# Shaping an antibody Fv against a Chitinophaga late embryogenesis abundant protein

Target sequence: MKVCEGTFRMTILAIAAAIALSSCSFFKTPEARLPGKLAIKVFNITPQRPALRVTGVYYNPNNYGFTFTGGELDLRLDTFYLGHVKLDTVMNIPAHATFTVPVIVEPDFAKLGNSGINMADSVQVSFSGTMAGKVGWFSKKIDIKYQGKHFLDISF

Starting Fv: VH: QVHLQQSGAELMKPGASVKISCKATGYTITNSIVEWVKQRPGHGLEWLGEIIPQNGKTHYNEKFKGKATFTTDTSSNTAYMQLSSLTSEDSAVYYCSRISYLDGVAYWGQGTSVTVSS VL: DIVMTQATPSIPVTPGESVSISCRSNKSLPDSDFSNGLYWFLQRPGQSPRLLIFRVSERASGVPDRFSGSGSGTAFTLRISRVEAADVGIYFCLQGSPYTATFGAGTKLELK

Folding the sequences together gives this model.
Amino acid sequence: MKVCEGTFRMTILAIAAAIALSSCSFFKTPEARLPGKLAIKVFNITPQRPALRVTGVYYNPNNYGFTFTGGELDLRLDTFYLGHVKLDTVMNIPAHATFTVPVIVEPDFAKLGNSGINMADSVQVSFSGTMAGKVGWFSKKIDIKYQGKHFLDISF
Amino acid sequence: QVHLQQSGAELMKPGASVKISCKATGYTITNSIVEWVKQRPGHGLEWLGEIIPQNGKTHYNEKFKGKATFTTDTSSNTAYMQLSSLTSEDSAVYYCSRISYLDGVAYWGQGTSVTVSS
Amino acid sequence: DIVMTQATPSIPVTPGESVSISCRSNKSLPDSDFSNGLYWFLQRPGQSPRLLIFRVSERASGVPDRFSGSGSGTAFTLRISRVEAADVGIYFCLQGSPYTATFGAGTKLELK
């Protein structure tokens, strides 16, 4: 939902334009602002569960804030499927603000090692899925699709 | 698993204040939005408001602004609601709830009965 | 202010029948890119409410597909096909907005 009454100019004209509430600002999908060197941390959730943390950087282009309420993503490096991730993070995102979303994936590291991906070169990073946000009791699932070439800044 | 445990029933006098707790187990409360709901006998449900424990931001139903105050203690994984200046109209069962808006997984506390007697 | 009306306070049913429960608001919320903030809850006697439907028509996790929600504007419906004894209780709608949320008074579903 566009937050028409609360963010639409906050004027008497906005109230008088209640019949034109369909003309309120549309929710603009947050924009990926992933850097050219994408940070990836390799770690163990437990000694038996190695994982990657990939931190996404996004921008809220809307004139109003929203609450990020999670998402689900499928991730790829080149053609290699890293895995499916469920994001269970809740964050209040201000208007016109950059925000970060850490993503933890547990790939098959043996298959990843045999994938032929040259981690020293630029890699095609892809993710797709949905994210959810809310403004008050209005909520929306937004389809997400991203592809971009990045150098991987891998740390341990 | 995920569970919301509320504090026990309260018998209160008019003009007093009461604080109701809602302890989360099975998840970290900062990964949620906590909703508070009032139910009087023979009446429907009333939404009191919500708190986002990640940053403490609150949204109150205007009807209950000044009556209800929401806080959280992240170290104890507990949300609180305080009701002030109690009257007989505050006699109700109060619920806390966590609703996931991605997939509709919802958890409710068992309710806390508050009785205000003159 | 938004007022949610559930015009039928009680509906008697026989198990196996289908039933529709109506909810109407006095004001239409603006169109938006976000889903409408219409929810349905069931409260069985002595229990906490249970979320059935959110975003007008999306079933909550674990809710059987015999429950469905529909509607737009000011008129919304919860349909229950093949009612079971376990479906007895009070059904509440909630209309949410960016600023607040308002429950209907409830519709009691009871066995004949």

The target is a late embryogenesis abundant protein from Chitinophaga. Binder residues are marked HC (heavy chain) or LC (light chain), and unmarked residues are the target's. Numbering runs sequentially along each chain, without an antibody scheme.

The site combines strands and loops. Target Trp137 rests against HC Glu35, HC Trp47, LC Tyr39, LC Leu94 and LC Ala101. Lys134 and Lys141 form salt bridges with HC Glu50 and LC Glu58, respectively, while CDR-L1 lies against Phe26 and Phe27.

All structures and outcomes here come from computation, with nothing measured in an assay.

## 1. LC Pro30Ile and LC Asn36Val

Q: Does this double CDR-L1 mutant lose predicted affinity for the target?

A: No, predicted affinity is about the same. LC Pro30 has no stable partner, and isoleucine only grazes Glu5. LC Asn36 brushes Phe138, a contact that valine gives up. Both positions seem peripheral. The starting design remains the current lead, the one each new mutant is built on and compared with.

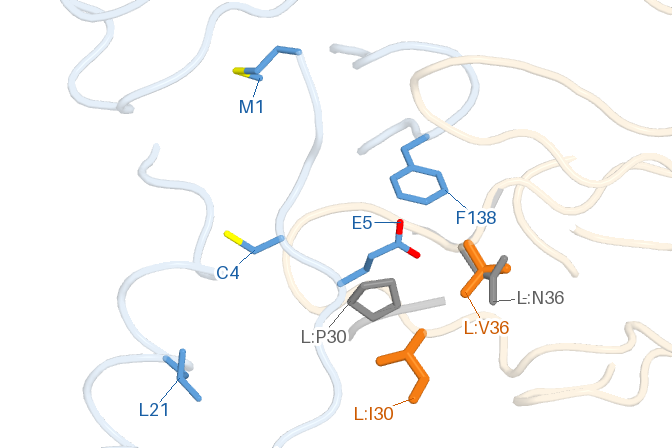
LC Pro30Ile and LC Asn36Val near Glu5 and Phe138, with old side chains gray, new ones orange and target residues blue. Only one of the repeated predictions is pictured each time, with dashes for its possible hydrogen bonds; some don't hold up in repeat predictions, and the text doesn't count them.

## 2. LC Tyr99Arg and LC Ala101Val

Q: Judge this pair of CDR-L3 swaps: does modelled binding drop?

A: Yes, modelled binding drops sharply, and the mutant cannot be placed reliably. LC Tyr99 makes no lasting contact, whereas LC Ala101 sits against Trp137. Branched valine may crowd that ring, but the new arginine could also be responsible. Neither swap is kept.

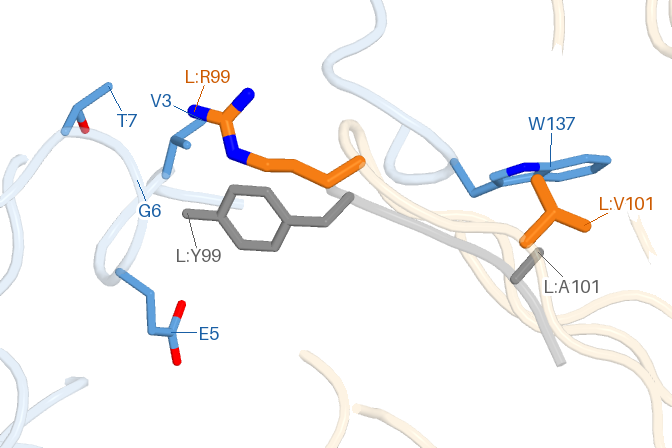
LC Tyr99Arg and LC Ala101Val overlaid on the earlier pose, with target Val3, Glu5 and Trp137.

## 3. HC Leu102Tyr and LC Tyr99His

Q: Do these swaps leave predicted affinity intact?

A: Predicted affinity actually increases. In CDR-H3, HC Leu102 lies against Gly71, Ala132 and Lys141. Tyrosine keeps those neighbours and extends over Gly70, Glu72, Thr130 and Met131. It hydrogen-bonds to Glu72 and Thr130 and adds a backbone hydrogen bond with Lys141.

Glycines leave a strand's surface open, which plausibly suits a flat ring with a polar tip. LC His99, like the tyrosine it replaces, has no steady partner. The contacts therefore point to the HC swap, though this pairing cannot prove it. Both swaps enter the current lead.

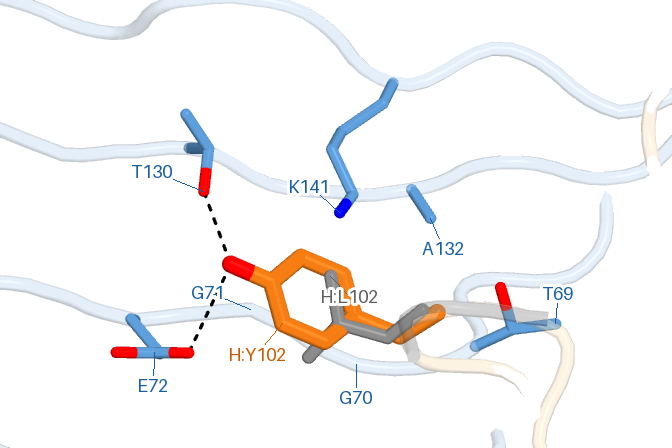
HC Leu102Tyr with target Gly70, Gly71, Glu72, Thr130, Ala132 and Lys141.

## 4. HC Asp103Trp and LC Gly96Phe

Q: Does a mutant with these two aromatic swaps lose computed affinity?

A: Yes, much computed affinity is lost, and no dependable pose emerges. Tryptophan removes the CDR-H3 charge that pairs with Lys86. Phenylalanine adds a ring in CDR-L3, where glycine just skims Trp137 and Phe138. Either could hurt, and both are discarded.

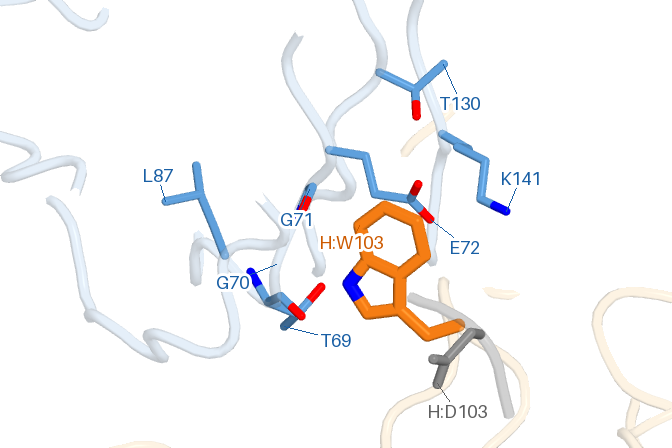
HC Asp103Trp overlaid on the earlier pose, with target Thr69, Glu72, Leu87 and Lys141.

## 5. LC Gly96Phe

Q: Judge LC Gly96Phe alone: does predicted binding drop?

A: Yes, predicted binding drops steeply, again without a trustworthy pose, so the current lead stands. Glycine's faint contact with Trp137 and Phe138 may conceal a tight space, or the loop may need its flexibility. This swap is enough to cause a large loss, which leaves the effect of HC Asp103Trp unknown.

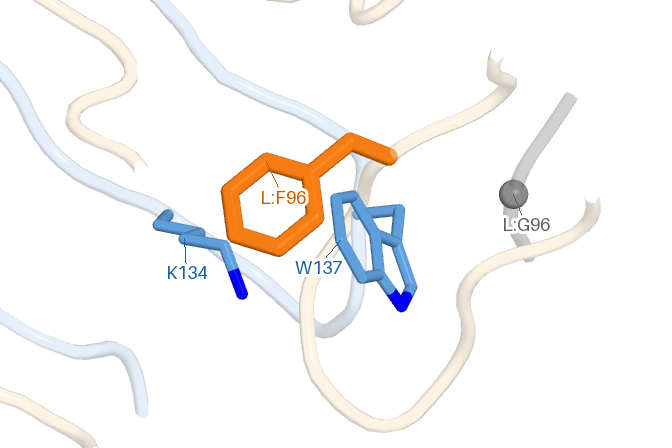
LC Gly96Phe overlaid on the earlier pose, with target Lys134 and Trp137.

## 6. HC Tyr101Ile and LC Ser97Arg

Q: Does this pair leave modelled affinity intact?

A: No, modelled affinity falls a long way, and the binding geometry becomes uncertain. In the current lead, HC Tyr101 of CDR-H3 leans on Thr69, Lys134 and Trp137, while LC Ser97 of CDR-L3 hydrogen-bonds to Trp137, backbone to backbone. Isoleucine lacks the broad ring, and bulky arginine might displace its loop. Their effects cannot be separated, and neither is kept.

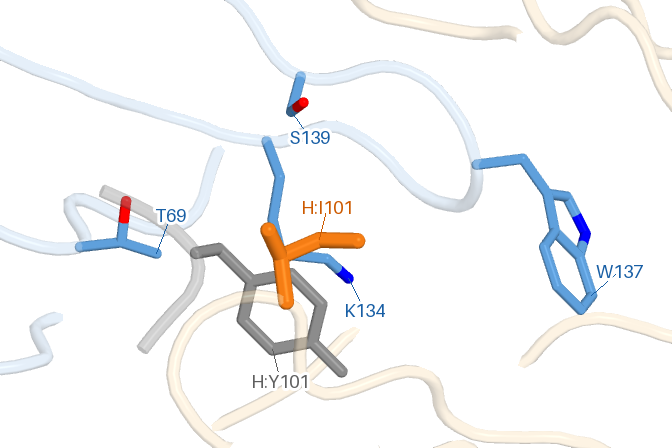
HC Tyr101Ile with target Thr69, Lys134, Trp137 and Ser139.

## 7. LC Ala101Ile

Q: Does the LC Ala101Ile mutant lose predicted affinity?

A: Yes, the predicted loss is large, with no convincing placement on the target. Alanine's methyl group meets Trp137, and a larger, branched side chain probably takes space the ring needs. The same reading fits valine in mutant 2. Alanine stays.

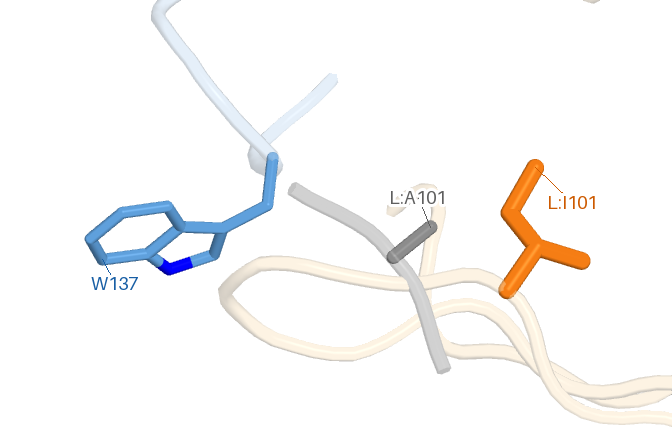
LC Ala101Ile with target Trp137.

## 8. LC Pro98Leu

Q: Judge LC Pro98Leu, in CDR-L3: does computed binding drop?

A: No, computed binding climbs. Proline rests on Phe138, whereas leucine reaches Val3 and Val135, plausibly a good match for its longer nonpolar side chain. Elsewhere, LC Pro30 meets Cys4 and LC Phe34 meets Met1, although LC Ser35 loses a backbone hydrogen bond with Ser139. The swap joins the current lead.

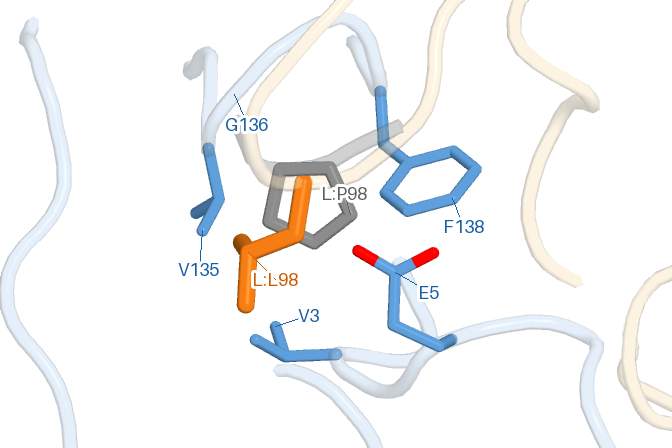
LC Pro98Leu with target Val3, Val135 and Phe138, the old binder overlaid on the new pose.

## 9. HC Tyr102Ala

Q: Does HC Tyr102Ala leave predicted affinity intact?

A: No, predicted affinity drops. Alanine gives up tyrosine's broad packing and its hydrogen bonds, and only brushes Thr69, Lys86 and Leu87. The pose shifts: Lys134 gains a hydrogen bond from HC Tyr101 but loses its salt bridge with HC Glu50. HC Tyr102 seems to help seat the antibody, and it is retained.

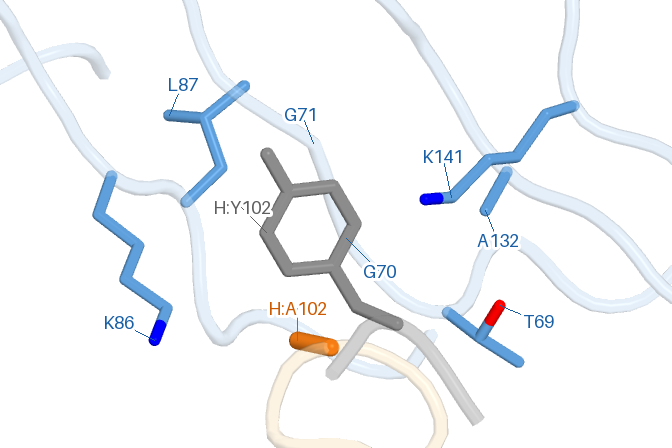
HC Tyr102Ala with target Thr69, Gly71, Lys86, Leu87 and Lys141.

## 10. LC Thr100Gly

Q: Does the LC Thr100Gly mutant lose modelled affinity?

A: Yes, modelled affinity is lost. Both residues only graze Trp137, so direct contacts do not explain it. Glycine may loosen CDR-L3 and disturb its neighbours: LC Pro30 leaves Cys4 and LC Phe34 leaves Met1 and Lys2, although LC Asp33 picks up Ser25. Threonine stays.

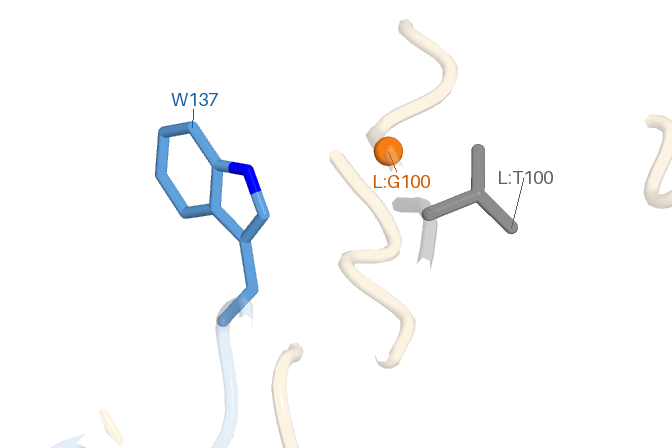
LC Thr100Gly with target Trp137.

## 11. HC Tyr102Asn

Q: Judge HC Tyr102Asn: does predicted binding drop?

A: Yes, predicted binding drops heavily. Of tyrosine's partners, asparagine keeps only Gly70. HC Tyr101 also leaves Trp137, and new hydrogen bonds from LC Asp33 to Ser25, Phe26 and Phe27 do not compensate. Taken with alanine, this suggests that the position needs reach and surface area, which polarity alone cannot replace. The current lead keeps tyrosine.

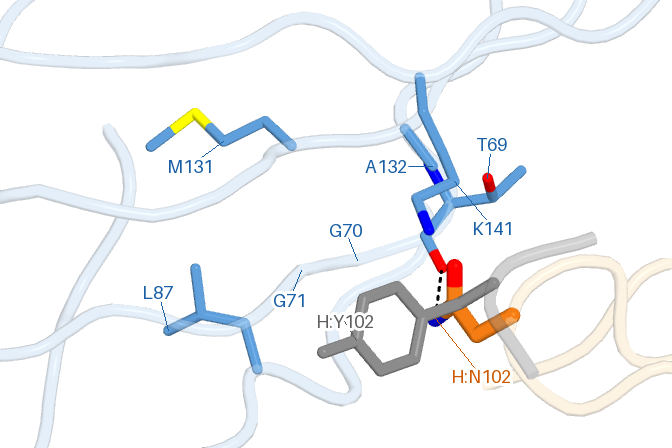
HC Tyr102Asn with target Gly70, Gly71, Ala132 and Lys141.

## 12. HC Asn55Asp

Q: Does HC Asn55Asp, in CDR-H2, leave computed affinity intact?

A: Computed affinity in fact rises. Asparagine hardly reaches Asn92, while the similarly sized aspartate hydrogen-bonds to it, perhaps because a carboxylate is the stronger acceptor.

Other contacts move too. LC Asp33 bonds to the Phe27 backbone and LC Phe34 meets Val135. HC Gln54 loses its bond to the Asn92 backbone, and the Cys4 and Met1 contacts gained in mutant 8 lapse. This mutant becomes the current lead.

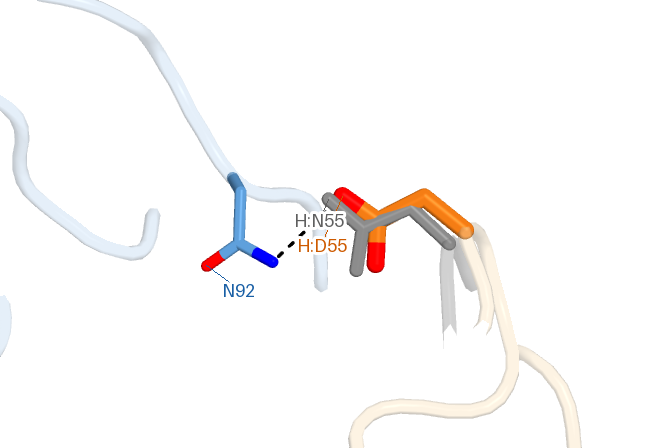
HC Asn55Asp with target Asn92.

## 13. LC Arg55Thr

Q: Does the LC Arg55Thr mutant lose predicted affinity?

A: Yes, predicted affinity falls. This CDR-L2 arginine sits near the likewise positive Lys141, but it also hydrogen-bonds to Ser139, which the shorter threonine merely skims. The salt bridge from LC Glu58 to Lys141 disappears, along with HC Tyr101's contact with Trp137 and LC Asp33's bond to Phe27. These losses apparently outweigh any relief from repulsion, so arginine stays.

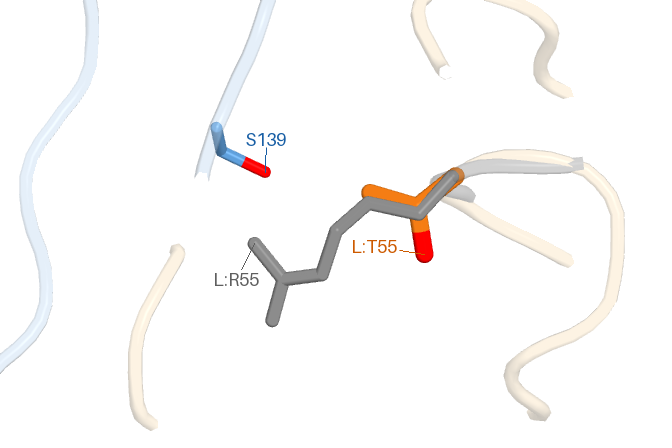
LC Arg55Thr with target Ser139, the old binder overlaid on the new pose.

## 14. LC Asp31Tyr and LC Gly96Ile

Q: Judge this double mutant: does modelled binding drop?

A: Yes, modelled binding drops severely, leaving no reliable pose. LC Asp31 of CDR-L1 only brushes Met1, while LC Gly96 lies beside Trp137 and Phe138. Mutant 5 makes replacing the glycine the likelier cause, although the tyrosine may contribute. Neither swap is kept.

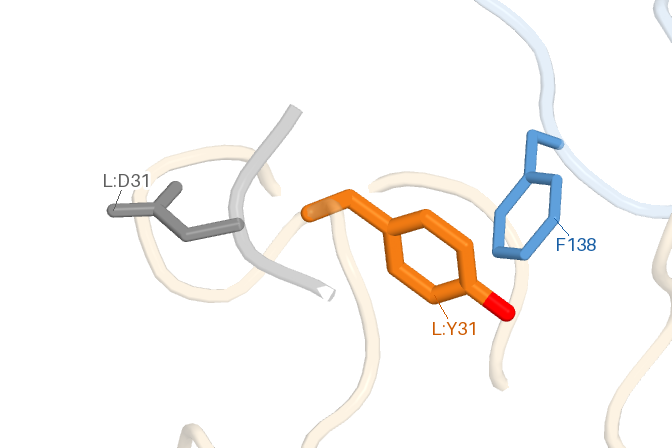
LC Asp31Tyr overlaid on the earlier pose, with target Phe138.

## What this target wants

The best design is mutant 12, carrying HC Asn55Asp, HC Leu102Tyr, LC Pro98Leu and LC Tyr99His. It is predicted to bind far better than the start, with a confidently modelled interface.

Final Fv: VH: QVHLQQSGAELMKPGASVKISCKATGYTITNSIVEWVKQRPGHGLEWLGEIIPQDGKTHYNEKFKGKATFTTDTSSNTAYMQLSSLTSEDSAVYYCSRISYYDGVAYWGQGTSVTVSS VL: DIVMTQATPSIPVTPGESVSISCRSNKSLPDSDFSNGLYWFLQRPGQSPRLLIFRVSERASGVPDRFSGSGSGTAFTLRISRVEAADVGIYFCLQGSLHTATFGAGTKLELK

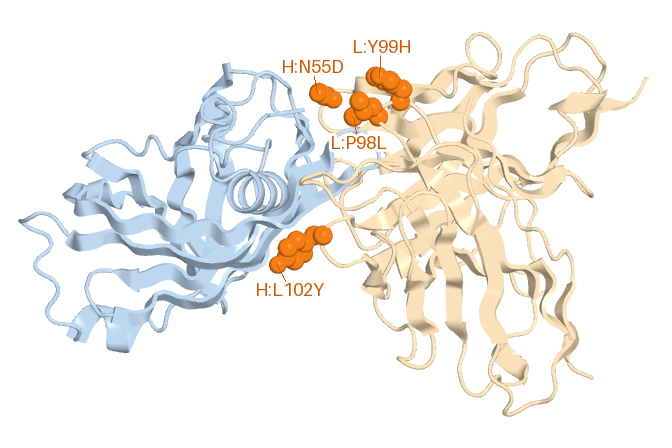
The final complex, with the target pale blue, the binder pale orange and side chains that differ from the start as orange spheres.

The predictions favor a snug seat for Trp137, lined by HC Glu35, HC Trp47, HC Tyr101, LC Tyr39 and LC Leu94, with small residues at LC 96 and LC 101. They favor tyrosine at HC 102 to cover Gly70 and Gly71 and bond to Glu72 and Thr130, nonpolar leucine at LC 98 beside Val135, and aspartate at HC 55 facing Asn92. In the final model, acidic HC Glu50, LC Asp33 and LC Glu58 pair with Lys134, Lys140 and Lys141, respectively, while aromatic LC Phe34 lies among Phe26, Phe27 and Phe138.

The predictions argue against adding bulk at LC 96 or LC 101, shrinking HC Tyr102, shortening LC Arg55 to threonine, or placing glycine at LC 100.